# Mutating a nanobody against a plant peptidylprolyl isomerase

The target is a peptidylprolyl isomerase from land plants (Embryophyta).

Target sequence: MGVEKQVIRPGNGPQPRPGQKVTVHCTGYGKNGDLSQKFWSTKDPGQQPFEFTIGKGSVIKGWDEGVLGMQLGEVARLRCSPDYAYGPSGFPAWGIQPNSVLDFEIEVLSAK

Starting nanobody, numbered sequentially like the target: QVQLQESGGGLVQPGGSLRLSCAASGFTSLIFLMGWFRQAPGKEREFVAASNFFGLTTNYADSVKGRFTISTDNAKNTVYLQMNSLNSGDTAVYYCAASRRLSSEIRRPEVYDYWGQGTQVTVSS

A model of the two together, with the target as the first chain:
């Protein structure tokens, strides 16, 4: 239960602090219960890096907790249990079934 | 292509309630934001409420907090606005808006890529 992190490329900067604005690239996996199947990426056409205020509940819990543990420049795969993602409701319009585990590959681009 | 259809507007007495709905269709990619803006005659379009589908969060303009509630149907890309305790200052055309971009600047109309035709809400005694 919760969020697990697997580092793909270590960072060399500080971890973000709650309240900072963090900008990331992200690719989400877990479409139709399949952790190899992408449902979205900030690198998709028409998308852009995503900026959010960390530690403030402005994103799903797996992101708020997982990204706080990431250094500037780090790339990691975050595996989020359902209660840290979209829970028993899922998001069927996105192909996310009820009680889905989701993976997010996240790169921390900046923290200000 | 992408279409947003509002419904539920009408005439209501002060203190009354209305429920607006907005259904989104024709999408080929995910919708991350859906929300409501309103425009009274001679005034600028203003933010009312929005739902951030990624963060499962909602945001309200100060003038409607505690009176309006936004909710969503995650299976249908549909958003609702329950409007309670309506007053004359709520009279406006209400527009549904949607964005395929994940953004934190949800109060700004420029973030929204798609707009409905609008539905009139009139609060009158």
């Amino acid at each position: 239960m919760g969020v697990e992190k697997q580092v793909i490329r270590p960072g060399n900067g500080p971890q973000p602090r709650p309240g900072q604005k963090v900008t990331v690239h992200c690719t989400g996996y877990g479409k139709n219960g399949d952790l190899s199947q992408k449902f979205w990426s900030t690198k998709d056409p028409g998308q852009q890096p995503f900026e959010f205020t960390i530690g403030k509940g402005s994103v799903i819990k797996g992101w708020d907790e997982g990204v706080l543990g990431m250094q500037l420049g780090e790339v990691a795969r975050l595996r989020c249990s359902p209660d840290y993602a979209y829970g028993p409701s899922g998001f069927p319009a996105w192909g996310i079934q009820p009680n889905s585990v989701l993976d997010f590959e996240i790169e921390v681009l900046s923290a200000k | 292509q992408v279409q947003l259809q509002e419904s539920g507007g009408g005439l209501v007495q002060p203190g009354g309630s209305l429920r607006l709905s907005c259904a989104a269709s024709g999408f080929t990619s995910l919708i991350f934001l859906m929300g409501w803006f309103r425009q009274a005659p001679g005034k600028e379009r203003e933010f009312v409420a929005a739902s951030n589908f990624f963060g499962l969060t909602t945001n309200y303009a100060d003038s409607v907090k505690g009176r309006f509630t936004i909710s969503t149907d995650n299976a249908k890309n549909t958003v609702y606005l329950q409007m309670n305790s309506l007053n004359s200052g709520d009279t406006a055309v209400y527009y549904c808006a949607a964005s395929r971009r994940l953004s934190s600047e949800i109060r700004r109309p420029e973030v929204y890529d798609y707009w409905g035709q609008g539905t009139q809400v009139t609060v009158s005694s």

All structures and binding effects here are computed, not measured.

## 1. L30P and F53L

The binder's Leu30, in CDR1, rests against the target's Phe39, Trp40 and Trp94, while Phe53, in CDR2, meets target Phe91 and Trp94. Predicted affinity is lower than for the starting design, which remains the reference.

Leu53 keeps its partners and adds a backbone hydrogen bond to target Tyr86, but Pro30 reaches only Trp94. Lost aromatic packing may outweigh the new bond.

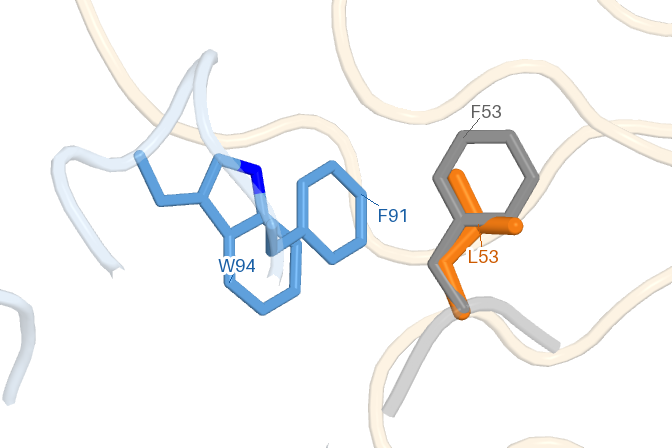
F53L beside target Phe91 and Trp94, with the old side chain gray, the new one orange and target residues blue. Each close-up shows one of several predicted models, with close polar atoms joined by dashes; some don't hold up in repeat predictions, and the text doesn't count them.

## 2. F53M and R100T

Binder Phe53 lies against target Phe91 and Trp94, and Arg100, in CDR3, makes a backbone hydrogen bond to target Gln47. This pair gives higher predicted affinity and becomes the reference.

Both replacements preserve those interactions. Binder Leu56 gains target Ile60, while binder Phe54 loses target Val59. Flexible methionine may settle more comfortably against the rings, though the contacts don't show which mutation helps.

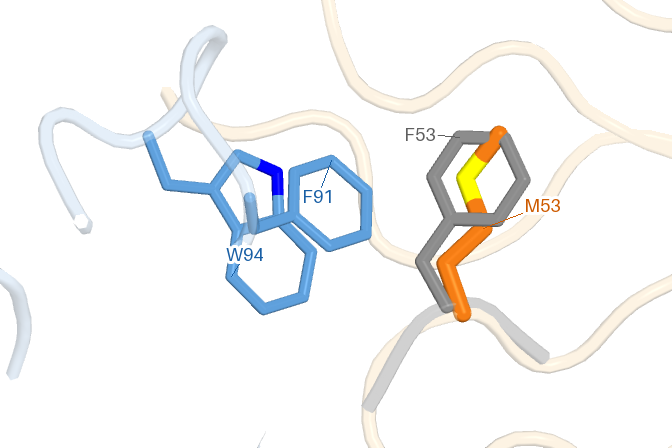
F53M with target Phe91 and Trp94.

## 3. L30R, F54Y, L56Y and T57L

Binder Leu30 sits on the target's Phe39, Trp40 and Trp94. In CDR2, Phe54 nestles among target Trp40, Trp63, Trp94 and Phe104, with a backbone hydrogen bond to Tyr86. Binder Leu56 contacts target Ile60 and Tyr86, and binder Thr57 contacts target Ser58.

Predicted affinity is far lower, and no reliable complex emerges. Pushing a charge and a hydroxyl into aromatic surroundings could be costly.

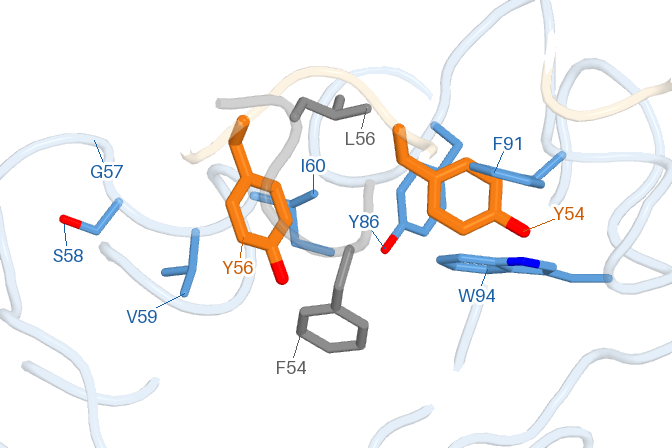
F54Y and L56Y laid onto the reference pose, near target Val59, Ile60, Tyr86 and Trp94.

## 4. L30P, F32A, M53L and L56G

Binder Leu30, Phe32 and Met53 surround the target's Trp94, the first two also touching its Trp40, while binder Leu56 covers target Ile60 and Tyr86. The mutant has much lower predicted affinity.

Its placement is uncertain. Alanine and glycine strip away hydrophobic surface and proline restricts the loop, so several supports probably fail together.

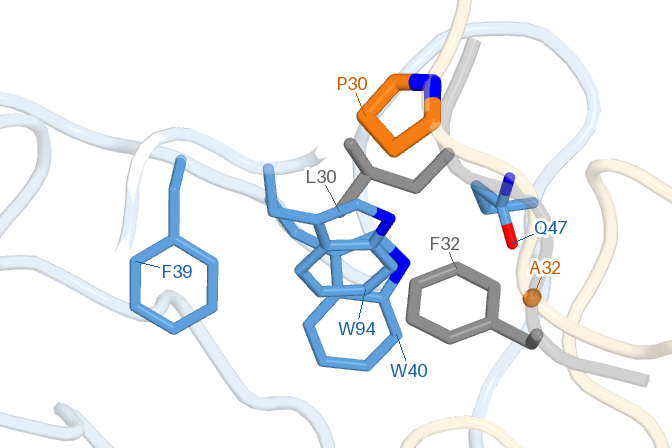
L30P and F32A near target Phe39, Trp40 and Trp94.

## 5. L30W, M53Q, G55S and T57L

Binder Leu30 contacts target Phe39, Trp40 and Trp94, and binder Met53 contacts target Phe91 and Trp94. The binder's Gly55 grazes the target's Ser58–Ile60 loop, where binder Thr57 meets Ser58. Here predicted affinity is lower.

Trp30 reaches target Phe91 and Ile96 but leaves Trp40, and polar Gln53 loses Trp94. Ser55 picks up target Val59, and Leu57 adds target Gly57. The additions apparently don't repay poorer coverage of the tryptophans.

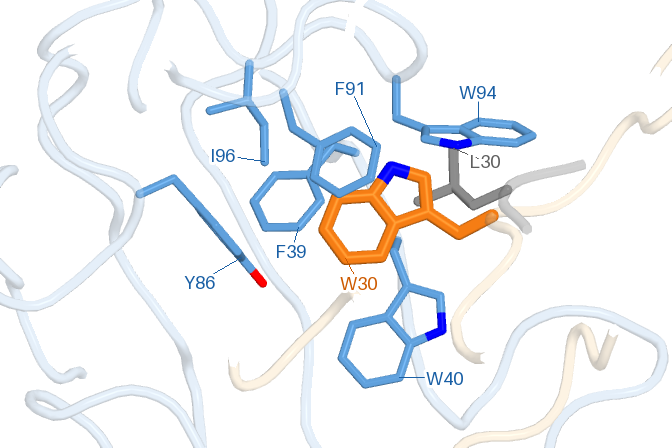
L30W among target Phe39, Trp40, Phe91, Trp94 and Ile96.

## 6. L30V, F32L and L102I

All three binder residues touch the target's Trp40. Leu30 also meets target Phe39 and Trp94, Phe32 meets Trp94, and Leu102, in CDR3, meets Phe50. Predicted affinity comes out far lower.

Val30 loses Phe39, and both Leu32 and Ile102 lose Trp40, although binder Phe54 gains Phe50. Thinning the packing around Trp40 from several sides is a plausible cause.

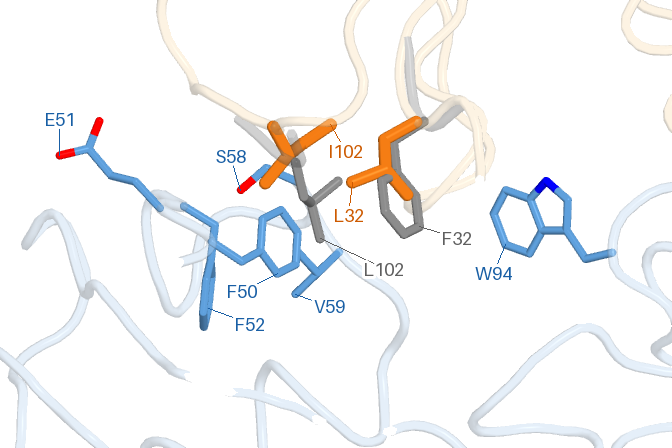
L102I and F32L near target Phe50, Val59 and Trp94, with the old binder laid onto the new pose.

## 7. L102P, S103N and S104T

Binder Leu102 leans on target Trp40 and Phe50. The two binder serines only brush Phe50, with Ser104 also near target Glu51. The result is much lower predicted affinity.

No dependable pose is found. Proline removes a backbone NH and limits the loop's shape, which might keep CDR3 from lying along the target.

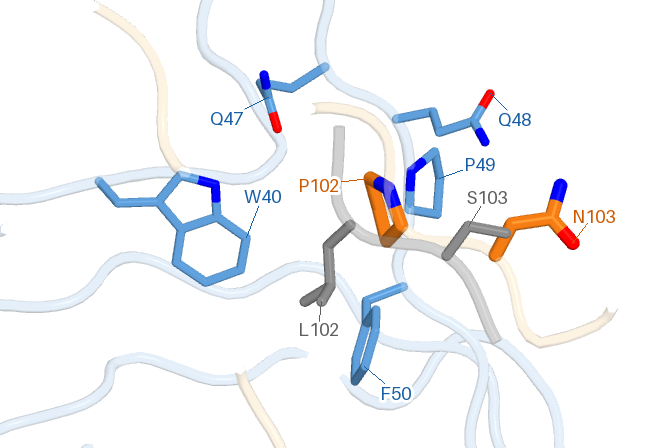
L102P and S103N near target Trp40, Gln47 and Phe50.

## 8. M53I, R101Y and L102M

Binder Met53 touches target Phe91 and Trp94, binder Arg101 skims target Gly46 and Gln47, and binder Leu102 touches target Trp40 and Phe50. Predicted affinity is far below the reference's.

With no trustworthy structure, the cause is unclear. Isoleucine branches close to the backbone and may fit poorly where methionine can bend.

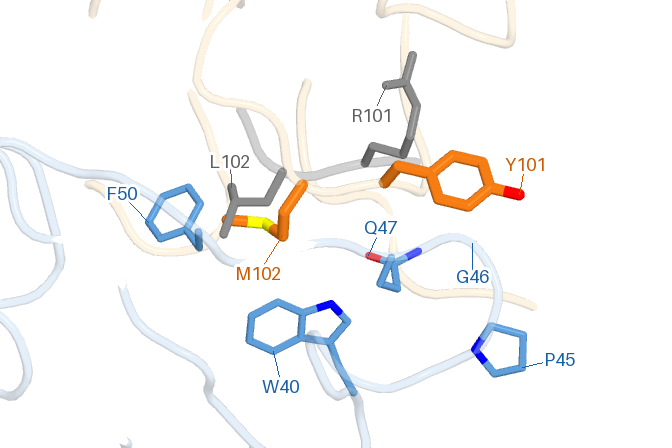
L102M and R101Y near target Trp40, Gly46, Gln47 and Phe50.

## 9. I31F, F54V and G55S

Binder Ile31 makes a backbone hydrogen bond to target Trp94. Binder Phe54 occupies the aromatic pocket lined by the target's Trp40, Trp63, Trp94 and Phe104, and binder Gly55 lies lightly against the Ser58–Ile60 loop. These mutations leave predicted affinity far lower.

The binder cannot be placed reliably. Valine may be too short for the pocket, and a ring at 31 might crowd CDR1.

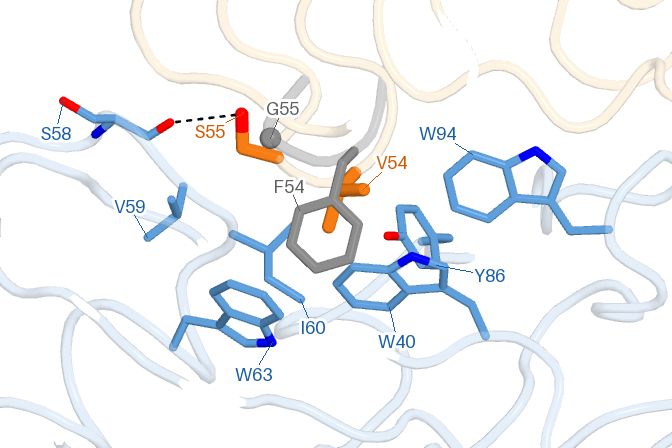
F54V and G55S near target Trp40, Val59, Trp63 and Tyr86.

## 10. F54L and G55A

Binder Phe54 fills that same pocket and hydrogen-bonds through the backbone to target Tyr86, while Gly55 hardly engages the target. Predicted affinity is lower.

Leu54 retains the tryptophans and the bond but no longer reaches target Phe104. Ala55 gains target Val59, and binder Leu30 loses target Trp40. In this setting, an added methyl seems too little to offset looser packing.

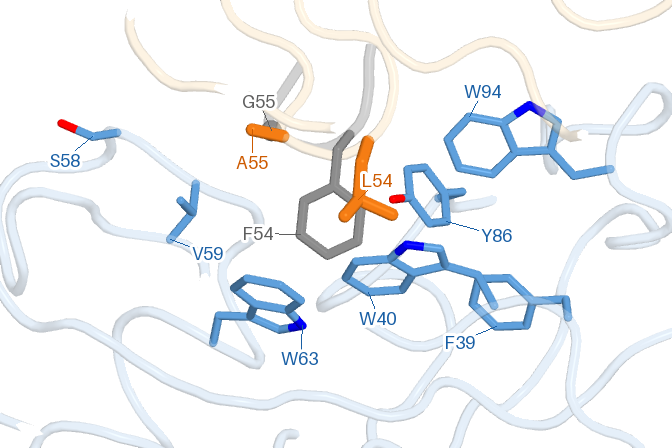
F54L and G55A with target Trp40, Val59, Trp63, Tyr86 and Trp94.

## 11. S29R, F32L and G55V

In CDR1, Ser29 has no lasting target contact and Phe32 lies on target Trp40 and Trp94. Binder Gly55 just skirts the Ser58–Ile60 loop. Predicted affinity is higher, so this mutant is the new reference.

Arg29 hydrogen-bonds to the backbone of target Pro45, and Leu32 keeps both tryptophans. Val55 fits against target Phe50 and Val59 and forms a backbone-to-backbone hydrogen bond with Ile60. Binder Phe54 also gains target Phe39, and binder Leu102 gains a backbone hydrogen bond to target Gln47. Engaging two previously underused positions probably helps, though no mutation is isolated.

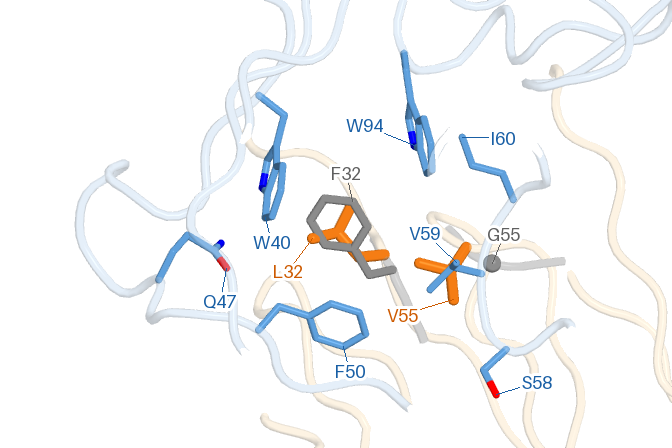
G55V and F32L with target Trp40, Phe50, Val59, Ile60 and Trp94.

## 12. L32F and T57I

Binder Leu32 contacts target Trp40 and Trp94, and binder Thr57 contacts target Ser58. The pair makes predicted affinity much lower.

The new residues touch the same partners, so the contacts don't explain the drop. The restored ring may suit this reference less well, or threonine's hydroxyl may matter.

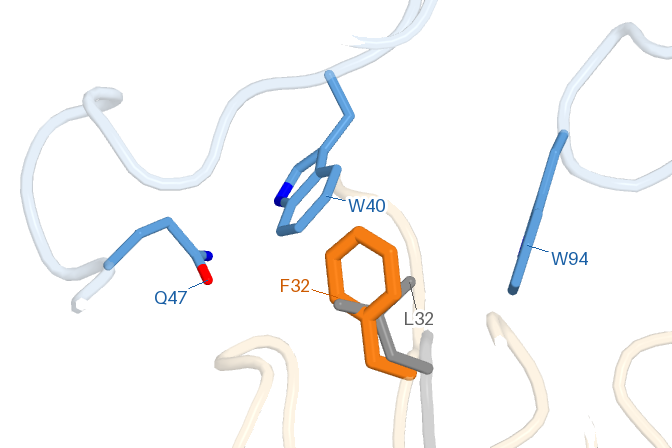
L32F with target Trp40, Gln47 and Trp94.

## 13. L30I, I31E, T57I and S103G

Binder Leu30 rests on target Phe39, Trp40 and Trp94, and Ile31 has its backbone hydrogen bond to Trp94. Binder Thr57 meets target Ser58, and binder Ser103 brushes target Phe50. Once more, predicted affinity is far lower.

The complex is too uncertain to read. A negative charge beside the aromatic patch is one suspect, and the lost hydroxyl at 57 is another.

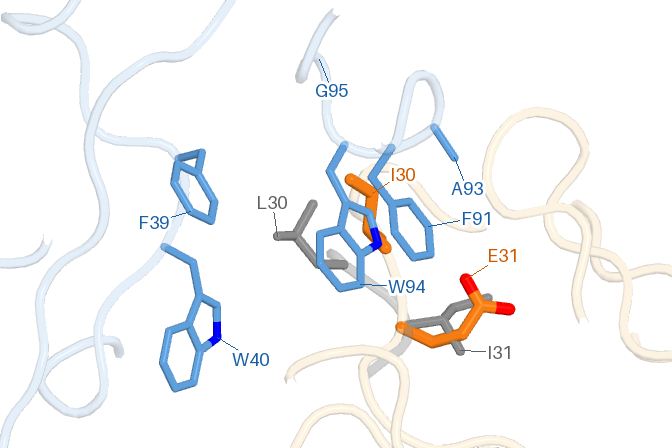
L30I and I31E laid onto the reference pose, near target Phe39, Trp40 and Trp94.

## 14. R29N, N52W, L56F and L102Y

Binder Arg29 bonds to the backbone of target Pro45, Asn52 in CDR2 grazes target Phe50, and Leu56 covers target Ile60 and Tyr86. Binder Leu102 contacts target Trp40, Phe50 and Gln47. This combination yields much lower predicted affinity.

No convincing pose remains. Three new aromatic side chains may overfill the interface, and asparagine is probably too short to reach Pro45.

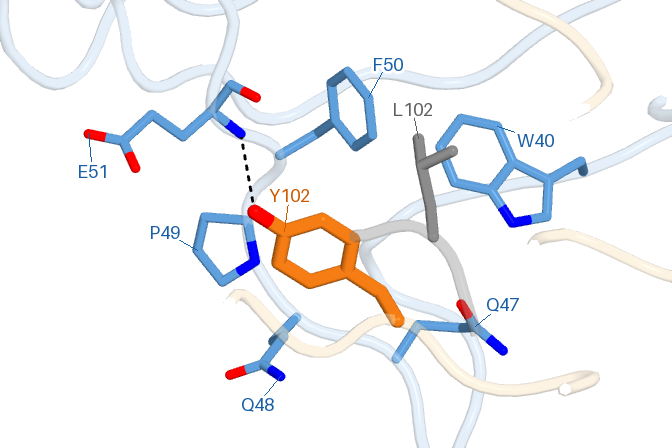
L102Y near target Trp40, Gln47 and Phe50.

## 15. I31E, V55Q and L102R

Binder Ile31, Val55 and Leu102 make backbone hydrogen bonds to target Trp94, Ile60 and Gln47, respectively. Val55 also touches target Phe50 and Val59, and Leu102 touches Trp40 and Phe50. Predicted affinity ends up far lower.

The arrangement is unresolved. Burying polar or charged groups on this greasy surface would likely mean shedding water without finding replacement partners.

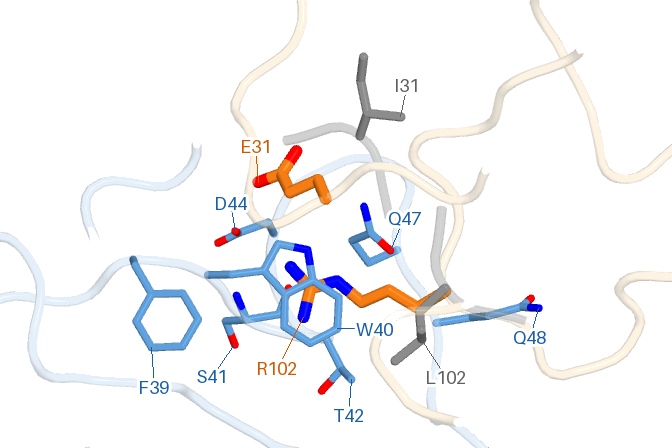
L102R and I31E laid onto the reference pose, near target Phe39, Trp40, Asp44 and Gln47.

## 16. I31L, T100Y and S103R

Binder Ile31 and Thr100 have backbone hydrogen bonds to target Trp94 and Gln47, respectively, and binder Ser103 skims target Phe50. The mutant's predicted affinity is lower.

Tyr100 keeps its bond and Arg103 reaches target Gln48, but Leu31 now only brushes Trp94. Binder Arg29, Leu30 and Phe54 lose target Pro45, Phe39 and Phe104, respectively, suggesting that CDR1 and the pocket shift.

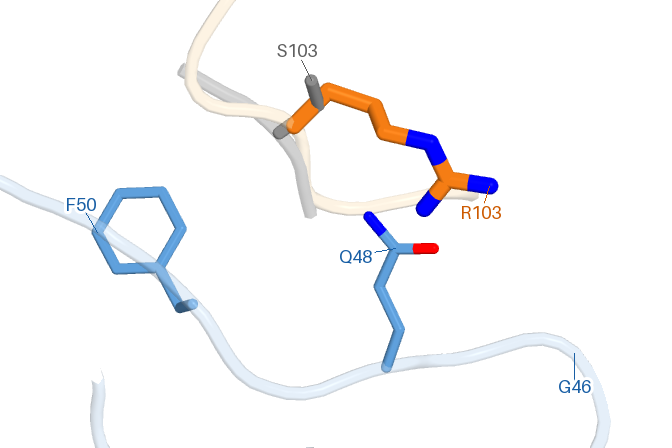
S103R with target Gly46, Gln48 and Phe50.

## 17. R29D, L32I, N52G and R101T

Binder Arg29 bonds to target Pro45, and binder Leu32 lies on target Trp40 and Trp94. Binder Asn52 lightly touches target Phe50, as Arg101 does target Gly46 and Gln47. Predicted affinity is much lower.

Asp29 and Gly52 make no lasting contact, while Ile32 and Thr101 keep their partners. Binder Leu30 loses target Phe39 and Trp40, and binder Met53 loses Trp94, although Val55 and Leu56 gain packing. Aspartate cannot donate arginine's hydrogen bond, which may help loosen CDR1.

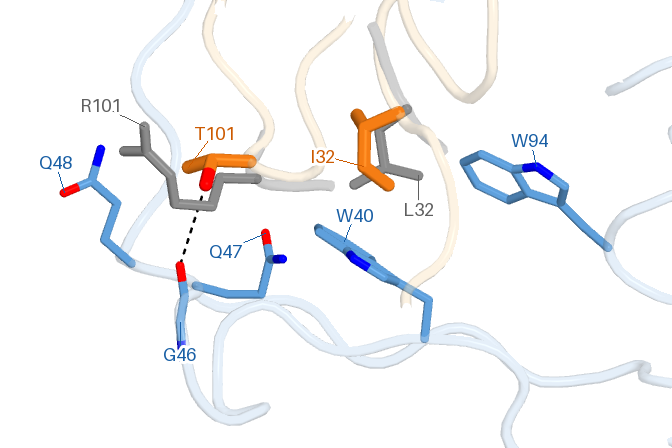
L32I and R101T with target Trp40, Gly46, Gln47 and Trp94.

## 18. L30I, F54L, L102A and R107D

Binder Leu30 contacts target Phe39, Trp40 and Trp94, and binder Phe54 fills the aromatic pocket. Binder Leu102 meets target Trp40, Phe50 and Gln47, while Arg107, in CDR3, has no steady partner. Predicted affinity is higher, and these mutations are kept.

Ile30 holds Trp40 and Trp94 but loses Phe39. Leu54 retains Trp40, Trp63 and the Tyr86 bond, giving up the target's Phe39, Trp94 and Phe104. Ala102 keeps Phe50 and the Gln47 bond but leaves Trp40, Asp107 stays unengaged, and binder Val55 gains Trp63.

These mostly reduced contacts don't explain the gain. F54L appears with lower predicted affinity in mutant 10, so context may matter: with Val55 present, smaller neighbors could relieve crowding.

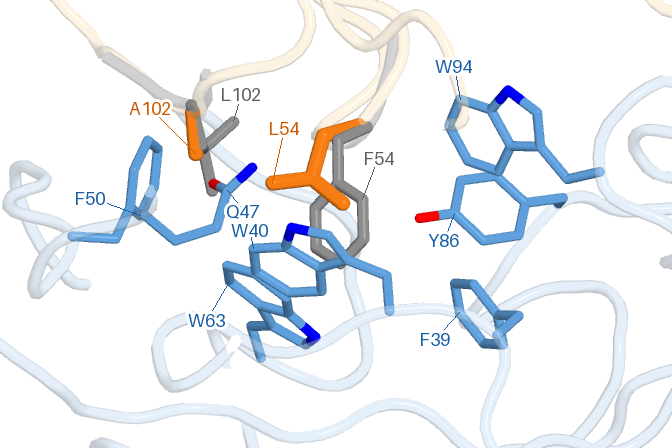
F54L and L102A with target Trp40, Gln47, Phe50, Trp63 and Tyr86.

## What this target wants from a binder

Mutant 18 is the best design overall, with a confidently modelled interface and far higher predicted affinity than the start. It carries S29R, L30I, F32L, F53M, F54L, G55V, R100T, L102A and R107D.

Final sequence: QVQLQESGGGLVQPGGSLRLSCAASGFTRIILLMGWFRQAPGKEREFVAASNMLVLTTNYADSVKGRFTISTDNAKNTVYLQMNSLNSGDTAVYYCAASTRASSEIDRPEVYDYWGQGTQVTVSS

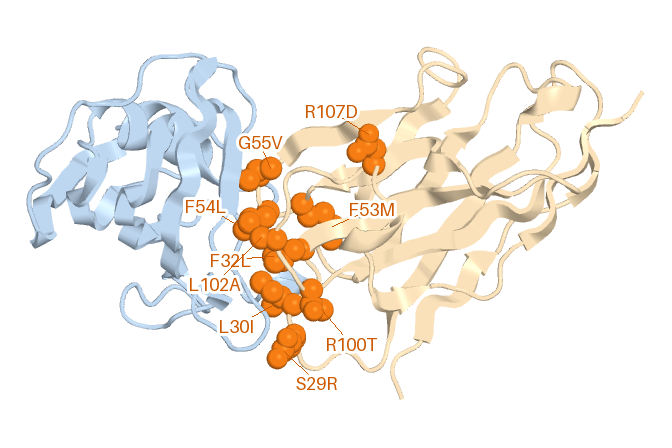
The final complex, with the target pale blue, the binder pale orange and side chains that differ from the start as orange spheres.

The predictions favor medium-sized hydrophobic side chains against the target's aromatics. Binder Ile30 and Leu32 cover target Trp40 and Trp94, and Met53 covers Phe91 and Trp94. Binder Leu54 and Val55 reach target Trp63, with Val55 also on Phe50 and Val59, and Leu56 lies on Ile60 and Tyr86. Alanine suffices at binder position 102. In the framework, unchanged Asn74 and Ala75 hold the target's Gly90–Ala93 stretch.

Hydrogen bonds involving backbone atoms accompany this packing, linking binder 31 to target Trp94, 54 to Tyr86, 55 to Ile60, and 100 and 102 to Gln47. At the edge, a long donor such as binder Arg29 can reach target Pro45.

The predictions argue against charged or polar side chains at binder positions 30, 31, 53, 55 and 102, and against proline at 30 or 102. They also disfavor aromatics or glycine at 56 and replacing Ile31 or Thr57. Every mutant combines several mutations, so these preferences are inferences that may depend on the neighboring residues.